# Side-chain changes in an antibody Fv against a bacterial monooxygenase

The surface covered by the binder, an antibody Fv, lay on a bacterial antibiotic biosynthesis monooxygenase. It comprised a largely helical stretch bearing charged side chains and a neighbouring hydrophobic pocket lined by helices and strands. Nothing was assayed: all structures and effects on binding were computational predictions.

Target sequence: MVTIGMNYHVLEGKEDAFEGACKKVLEVMGGADGHDDSQIFRRIDGGEGAQYLIVSRWNDEGAFDEFVASDTFRKVTNWGSENILAGRPQHTTYHTQ

Starting design: VH: QVQLVESGGGLVKPGGSLRLSCAASGFTFSNSWTSWVRQAPGKGLEWVGRIIIVPSSYTTDYAAPVKGRFTFSRDDSKNTLYLQMSSLKTEDTALYYCTTEEIQSFDFGPPEEYWGQGTLVTVSS VL: DIQMTQSPSSLSASVGDRVTITCRASQSIDDDLNWYQQKPGKAPKFLIYAASNLAGGVPSRFRGSGSGTDFTLTISSLQPEDFATYYCQQYDDAIWTFGQGTKVEIK

Modelled complex:
């Protein structure tokens, strides 16, 4: 079991676009082999723009790697992120202890 | 700087075989979508197939005209993809391009797509 | 296979003109469409992805639009460096296909 956390800084006024795009990704992940659970969180005390965390849990890193290489994932992630995100996202991978 | 260099083109008779190479520098194929695209002289672009590479595996898809005759392979130690062509036909005569796109993870970065300059394959008696 | 049909096959235009090129898919491809520009003797250049997003370094005079089966590439004010052949390409299924190309020539 691996857990992937990804932090996003979304440009002011682009929150609805980001949430809509992520909803599509979460729907597709729900059908993927080896996917356990995923959630999106919005940071409460945001300043300039909004910050989000996606937490995604997978049976193993191989299942995650196969999903992100899939046609299905590619189709839901080509949304022009340079117009929505304020910078490169940062992520951390965690193993269940 | 990203560079893709195709090589191995040349003149070959119908029914013959040829192996093309695509050598990458400035990035690694280990998380990439790579395609071969060909262009017959004076004609448009034609997709030949793709190879999707992940750290421990890959998958391939081929266009109908080449399926069963063309095979992709790779050598990770040389950062090189190969296109093995067999049972070549005159209609396979073309400039062959290698193209790549890095797989988008949850970073959702914009696609970066790179093209080589092509290698010419001529199939003629 | 999904067929991509471009219109027109060629056109002549002057610097400063607005140019419109269309691409029609034989079935819905949502927005899974790229546009490429190719100049003689050169490799194709990645221009637009997901029907409407400009690739890096592409001038804002280029605009892509459409979804489903009907797509349009528009150049709002044609420049000397824009005389080229333009291709659409779908990536909706595992087998990708190009349109036949549209050659934009100087009048």

Numbering runs sequentially along each chain rather than following an antibody scheme. Binder residues are marked VH or VL, and unmarked residues belong to the target. Each mutant was made from, and compared with, the running best, initially the starting design.

## 1. VL D92Y

VL D92Y, in CDR-L3, came out behind in the prediction. The aspartate had held Lys75 through a salt bridge and a backbone hydrogen bond. Tyrosine could not supply the charge, a plausible cause, although its own position could not be modelled reliably.

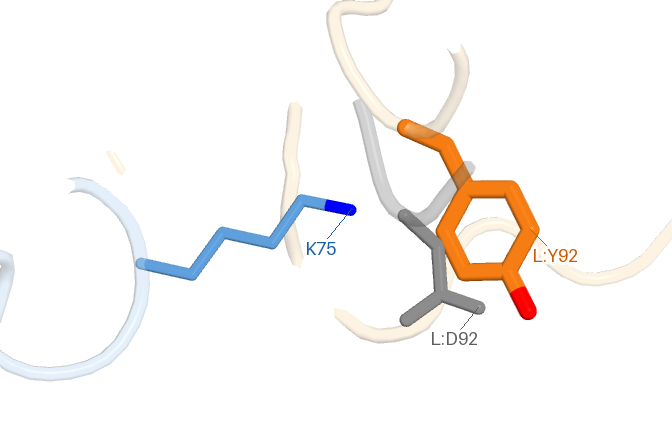
VL D92Y beside Lys75, with the old side chain gray, the new one orange and target residues blue. Each close-up shows one of several predicted models, with close polar atoms joined by dashes; the text follows the consensus of the predictions, so the two can differ.

## 2. VH I103V and S105F

With I103V and S105F in VH CDR-H3, the modelled interface deteriorated. VH Val103 kept Val68 but lost Ala69. VH Phe105 reached much further than serine, to Ile4, Met6, Met29, Phe64, Val68 and Phe73, while VH Phe106 lost Ser56 and Phe64. The adjacent rings may have competed for the pocket.

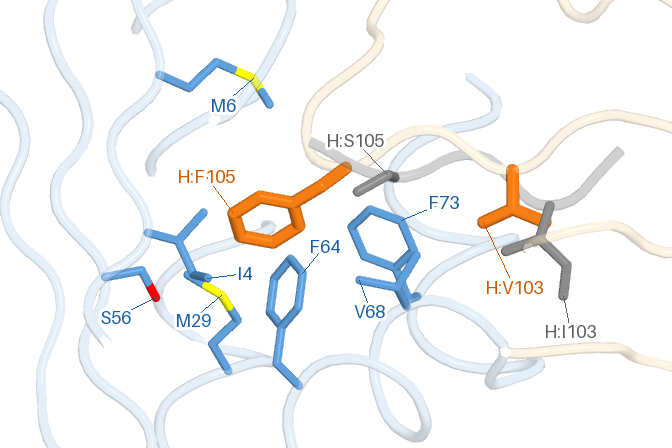
VH S105F and I103V with Ile4, Met6, Met29, Phe64, Val68 and Phe73.

## 3. VH R50Y

The CDR-H2 change VH R50Y scored far below the running best. Arginine had formed a salt bridge with Asp71, which neutral tyrosine could not reproduce. The tyrosine's placement was uncertain, but the result suggested that this charge pair mattered greatly.

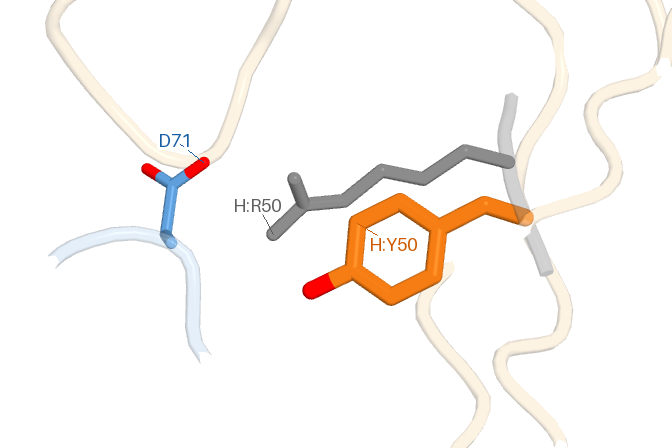
VH R50Y beside Asp71.

## 4. VH P110R and VL N53F

Combining VH P110R in CDR-H3 with VL N53F in CDR-L2 left predicted affinity about level, and neither was kept. Arginine formed a salt bridge with Glu82, which proline had only grazed, and phenylalanine added Trp79 to the existing Gly80 contact. Losses, including the hydrogen bond from VL Tyr49 to Glu82, may have offset these gains.

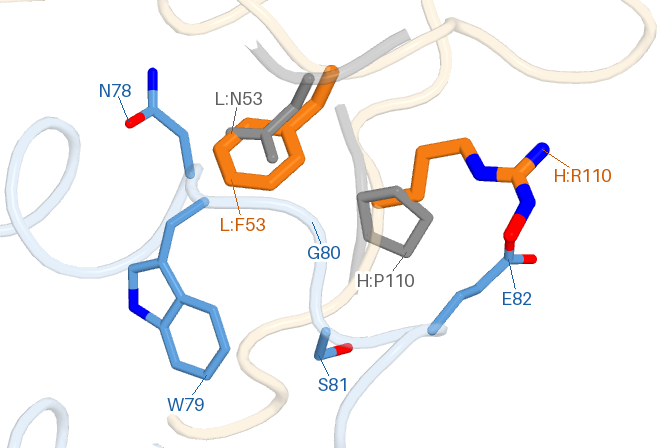
VL N53F and VH P110R with Asn78, Trp79, Gly80, Ser81 and Glu82.

## 5. VL Y49N and D93L

The framework change VL Y49N, paired with VL D93L in CDR-L3, was expected to reduce affinity. Tyrosine had covered Asn78 and Gly80 and hydrogen-bonded to Glu82, whereas the shorter asparagine merely brushed Asn78. VL residue 93 scarcely met Lys75 in either form, making the missing ring the likelier cause.

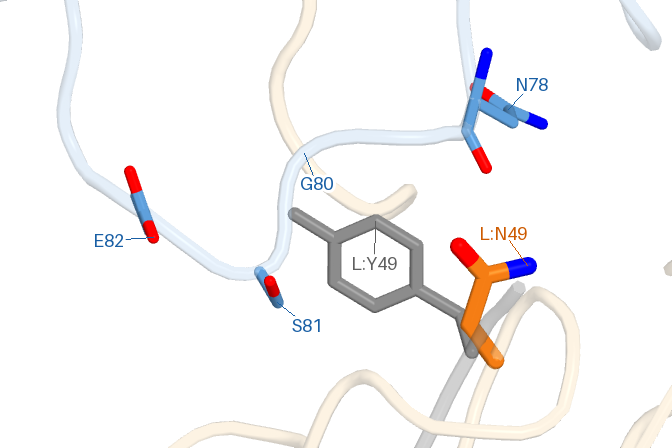
VL Y49N with Asn78, Gly80, Ser81 and Glu82.

## 6. VH I103V

On its own, VH I103V scored below the running best. Valine still lay against Val68 and Ala69, so the contacts offered little explanation, although VH Phe106 lost the target's Ile54. Isoleucine's extra carbon may have fitted this nonpolar patch more snugly.

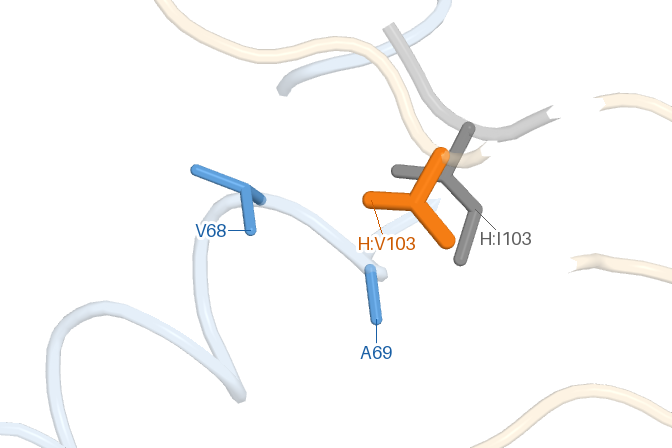
VH I103V against Val68 and Ala69.

## 7. VH V54I

VH V54I, in CDR-H2, came out ahead in the prediction and entered the running best. Valine had only skimmed Asp65 and Ala69. The longer isoleucine rested against Asp65 and Glu66, presumably covering the nonpolar portions of these helical residues.

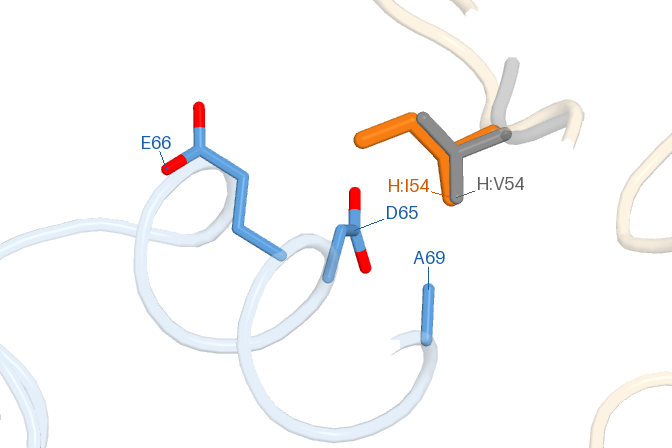
VH V54I with Asp65, Glu66 and Ala69.

## 8. VH E102K, Q104R and G109S

The modelled interface improved with E102K, Q104R and G109S in VH CDR-H3, and all three were carried forward. Glutamine had grazed Val68 and Phe73; arginine instead hydrogen-bonded to Asn78, despite approaching the like-charged Arg74. VH residue 102 still had no stable contact, and VH residue 109 remained marginal at Ser81. The new bond was a plausible contributor, but no change was isolated.

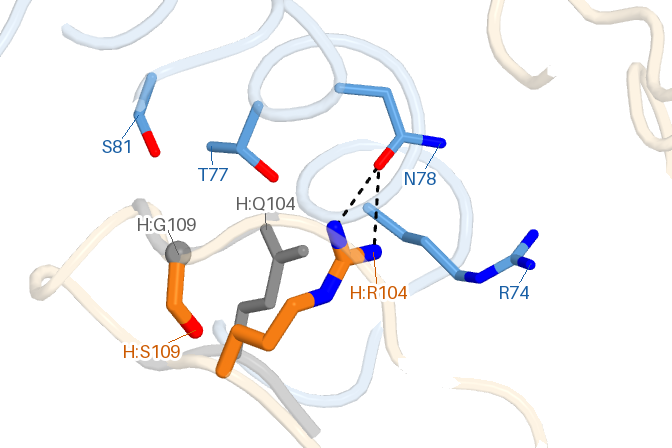
VH Q104R and G109S with Arg74, Thr77, Asn78 and Ser81.

## 9. VH I54V

The reversion VH I54V made little difference to the prediction, and isoleucine stayed. Valine retained Asp65 but gave up Glu66. Isoleucine's earlier advantage therefore seemed modest or dependent on the surrounding sequence.

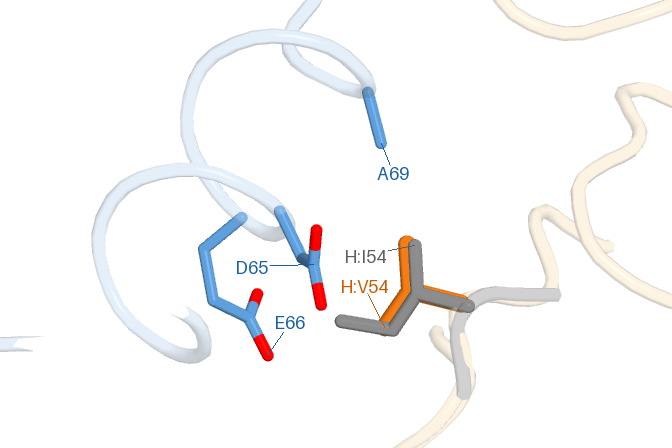
VH I54V with Asp65, Glu66 and Ala69.

## 10. VH R104N, VH D107I and VL D32Q

A mutant joining VH R104N and D107I in CDR-H3 to VL D32Q in CDR-L1 fell behind in the prediction. Asparagine lost the Asn78 bond, while glutamine added a bond to the Lys75 backbone. VH residue 107 left its Arg88 salt bridge and Pro89 for Tyr8, Phe18, Cys22, Val25 and Thr77, and VH Phe106 lost Met6, Met29 and Phe73. Burying the isoleucine may have rearranged the loop unfavorably.

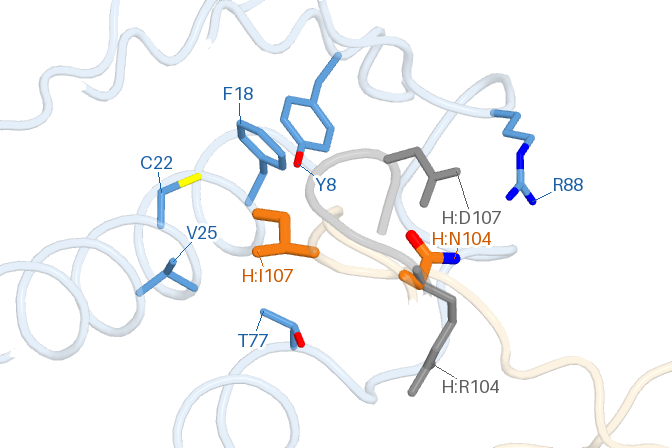
VH D107I and R104N, with the old binder overlaid on the new pose, near Tyr8, Phe18, Cys22, Val25, Thr77 and Arg88.

## 11. VH F106Y and S109E

F106Y and S109E, both in VH CDR-H3, scored level with the running best and were not retained. Tyrosine preserved phenylalanine's pocket contacts, reached Ile4 and hydrogen-bonded to Ser56 and Trp58. Glutamate formed a salt bridge with Arg88. The cost of stripping water from these polar groups may have cancelled their benefit.

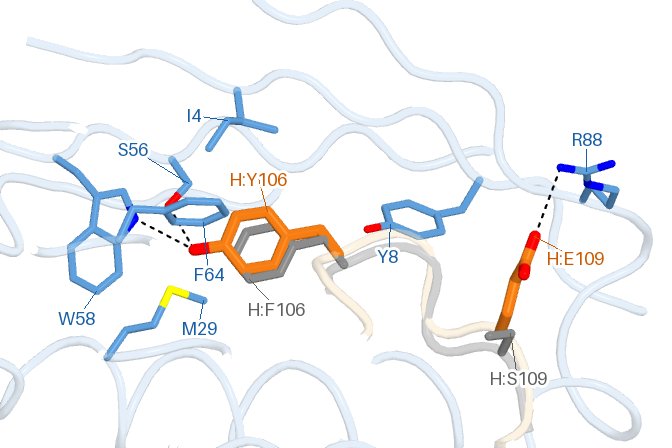
VH F106Y and S109E with Tyr8, Met29, Ser56, Trp58, Phe64 and Arg88.

## 12. VH F108R and S109D

VH F108R and S109D, in CDR-H3, were expected to reduce affinity sharply. Phenylalanine had nestled against Tyr8, Thr77 and Trp79, with a backbone hydrogen bond to Ser81. Arginine lost these interactions and only skirted Ser81, Glu82, Leu85, Arg88 and Pro89; aspartate hardly reached Arg88. Vacating a hydrophobic site was probably the main cost.

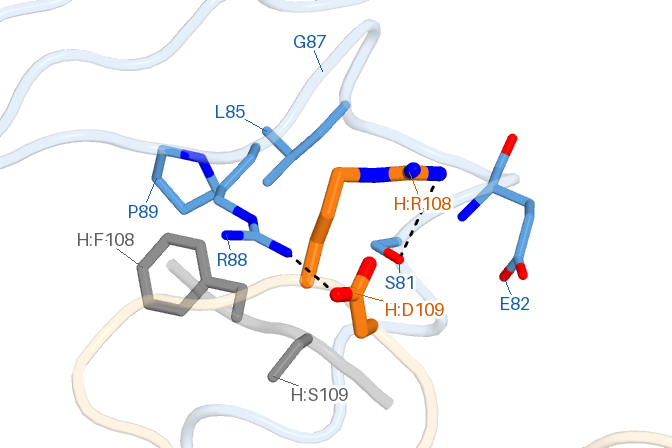
VH F108R and S109D, with the old binder overlaid on the new pose, near Ser81, Glu82, Leu85, Arg88 and Pro89.

## 13. VH E101G, VH S109E and VL Y91R

The modelled interface deteriorated markedly with VH E101G and S109E in CDR-H3 and VL Y91R in CDR-L3. Glycine abolished the Arg74 salt bridge. VL residue 91 exchanged Lys75 packing and an Asn78 hydrogen bond for a backbone bond to Arg74, while VH Glu109 paired with Arg88. Removing an acid and adding a base near Arg74 probably created repulsion.

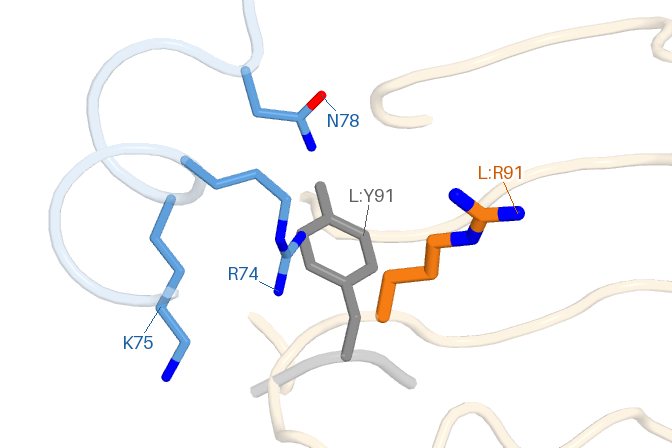
VL Y91R with Arg74, Lys75 and Asn78.

## 14. VH I103R, S105L and P111S

Together, I103R, S105L and P111S in VH CDR-H3 came out far behind in the prediction. Arginine kept Ala69 but lost Val68, which leucine now contacted, and serine lost proline's slight contact with Asn78. A charge on a nonpolar patch or a more flexible loop could have been responsible; the causes were not separable.

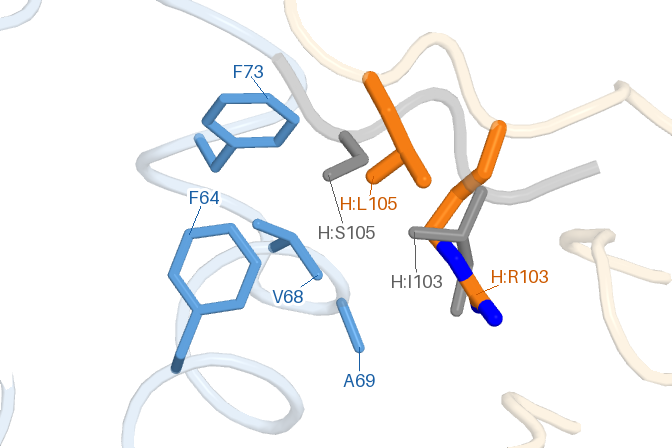
VH I103R and S105L with Phe64, Val68, Ala69 and Phe73.

## 15. VH F29L and F106L

VH F29L in CDR-H1 and VH F106L in CDR-H3 were expected to enhance affinity, and both joined the running best. VH residue 29 had no lasting target contact in either form. VH Leu106 lost Met6 but kept Met29, Phe64, Phe73 and the backbone bond to Tyr8, while VH Phe108 gained Val25 and the target's Ile54. The smaller residue may have let its neighbour settle deeper, although an indirect contribution from VH F29L remained possible.

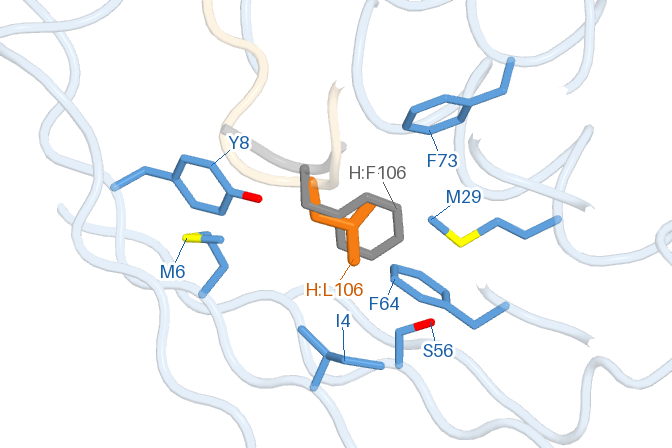
VH F106L with Met6, Tyr8, Met29, Phe64 and Phe73.

## 16. VL D32P

The prediction placed VL D32P, in CDR-L1, behind the running best. Proline lay against Lys75 as aspartate had, but offered no complementary charge and may have constrained the loop. VH Trp33 also lost Ser70 and Asp71, suggesting a wider shift.

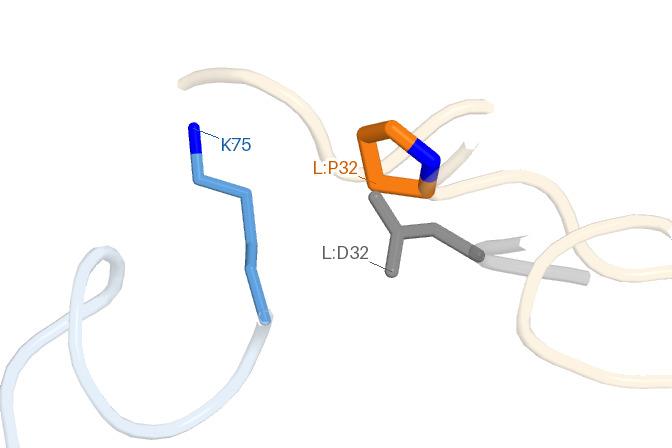
VL D32P beside Lys75.

## 17. VH I54V, VH L106Y and VL D92Y

The combination of VH I54V, VH L106Y and VL D92Y scored below the running best. Valine loosened the contact with Asp65 and Glu66. VH Tyr106 again bonded to Ser56 and Trp58, but VH Phe108 lost Val25. VL Tyr92 kept the backbone bond to Lys75 without the salt bridge, a likely contributor given the first mutant.

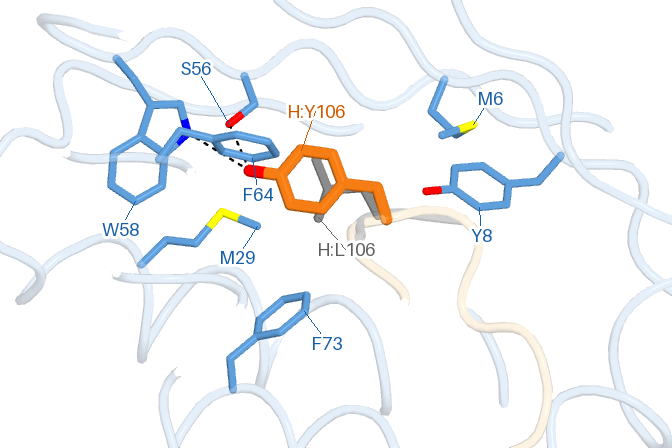
VH L106Y with Met6, Tyr8, Met29, Ser56, Trp58, Phe64 and Phe73.

## 18. VH E101D and VL Y49L

With VH E101D in CDR-H3 and VL Y49L in the framework, the modelled interface deteriorated. Aspartate preserved the Arg74 salt bridge. Leucine met Trp79 but surrendered tyrosine's contacts with Asn78, Gly80 and Glu82, and VH Arg104 and VL Ala50 also lost Asn78. The tyrosine's removal seemed the likelier cause.

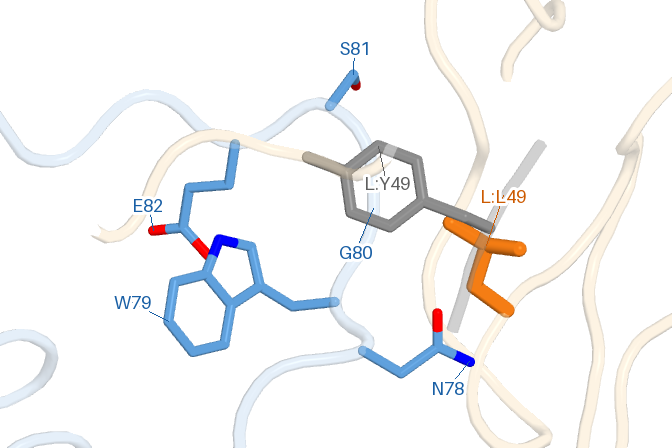
VL Y49L with Asn78, Trp79, Gly80, Ser81 and Glu82.

## The final design and the target's preferences

The best design overall was mutant 15, carrying VH F29L, V54I, E102K, Q104R, F106L and G109S. It scored far above the starting design, with a confidently predicted interface.

Final design: VH: QVQLVESGGGLVKPGGSLRLSCAASGFTLSNSWTSWVRQAPGKGLEWVGRIIIIPSSYTTDYAAPVKGRFTFSRDDSKNTLYLQMSSLKTEDTALYYCTTEKIRSLDFSPPEEYWGQGTLVTVSS VL: DIQMTQSPSSLSASVGDRVTITCRASQSIDDDLNWYQQKPGKAPKFLIYAASNLAGGVPSRFRGSGSGTDFTLTISSLQPEDFATYYCQQYDDAIWTFGQGTKVEIK

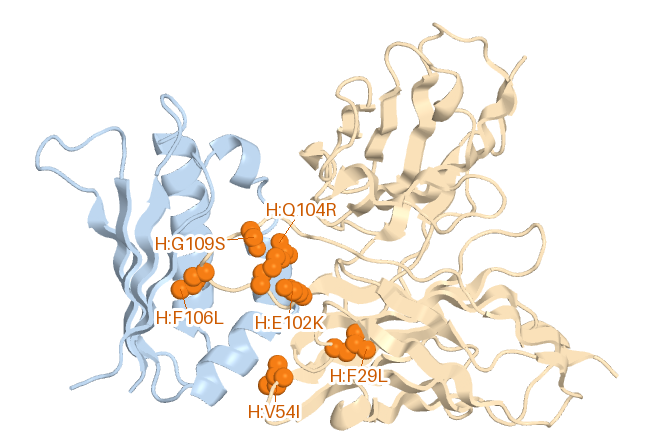
The final complex, with the target pale blue, the binder pale orange and side chains differing from the start as orange spheres.

The predictions favored complementary charges along the helix: VH Arg50 for Asp71, VH Glu101 for Arg74, and VL Asp92 and Asp32 near Lys75. Beside these, they favored VH Ile103 on Val68 and Ala69 and, less firmly, VH Ile54 on Asp65 and Glu66. VH Trp33 and VL Trp96 flanked Arg74 but were never varied.

Around Asn78, the preferred side chains combined reach with hydrogen bonding: VL Tyr49, VL Tyr91 and VH Arg104. In the pocket, the best arrangement was aromatic VH Phe108 with the smaller, hydrophobic VH Leu106, beside a small VH Ser105. Much of this evidence came from combined changes.

The predictions argued against breaking the helix's salt bridges, replacing VL Tyr49 with shorter residues, putting arginine at VH 103 or 108, or adding hydrophobic bulk at VH 105 or 107. Mutants with new salt bridges to Glu82 or Arg88 showed no net gain, and added contacts alone did not ensure higher predicted affinity.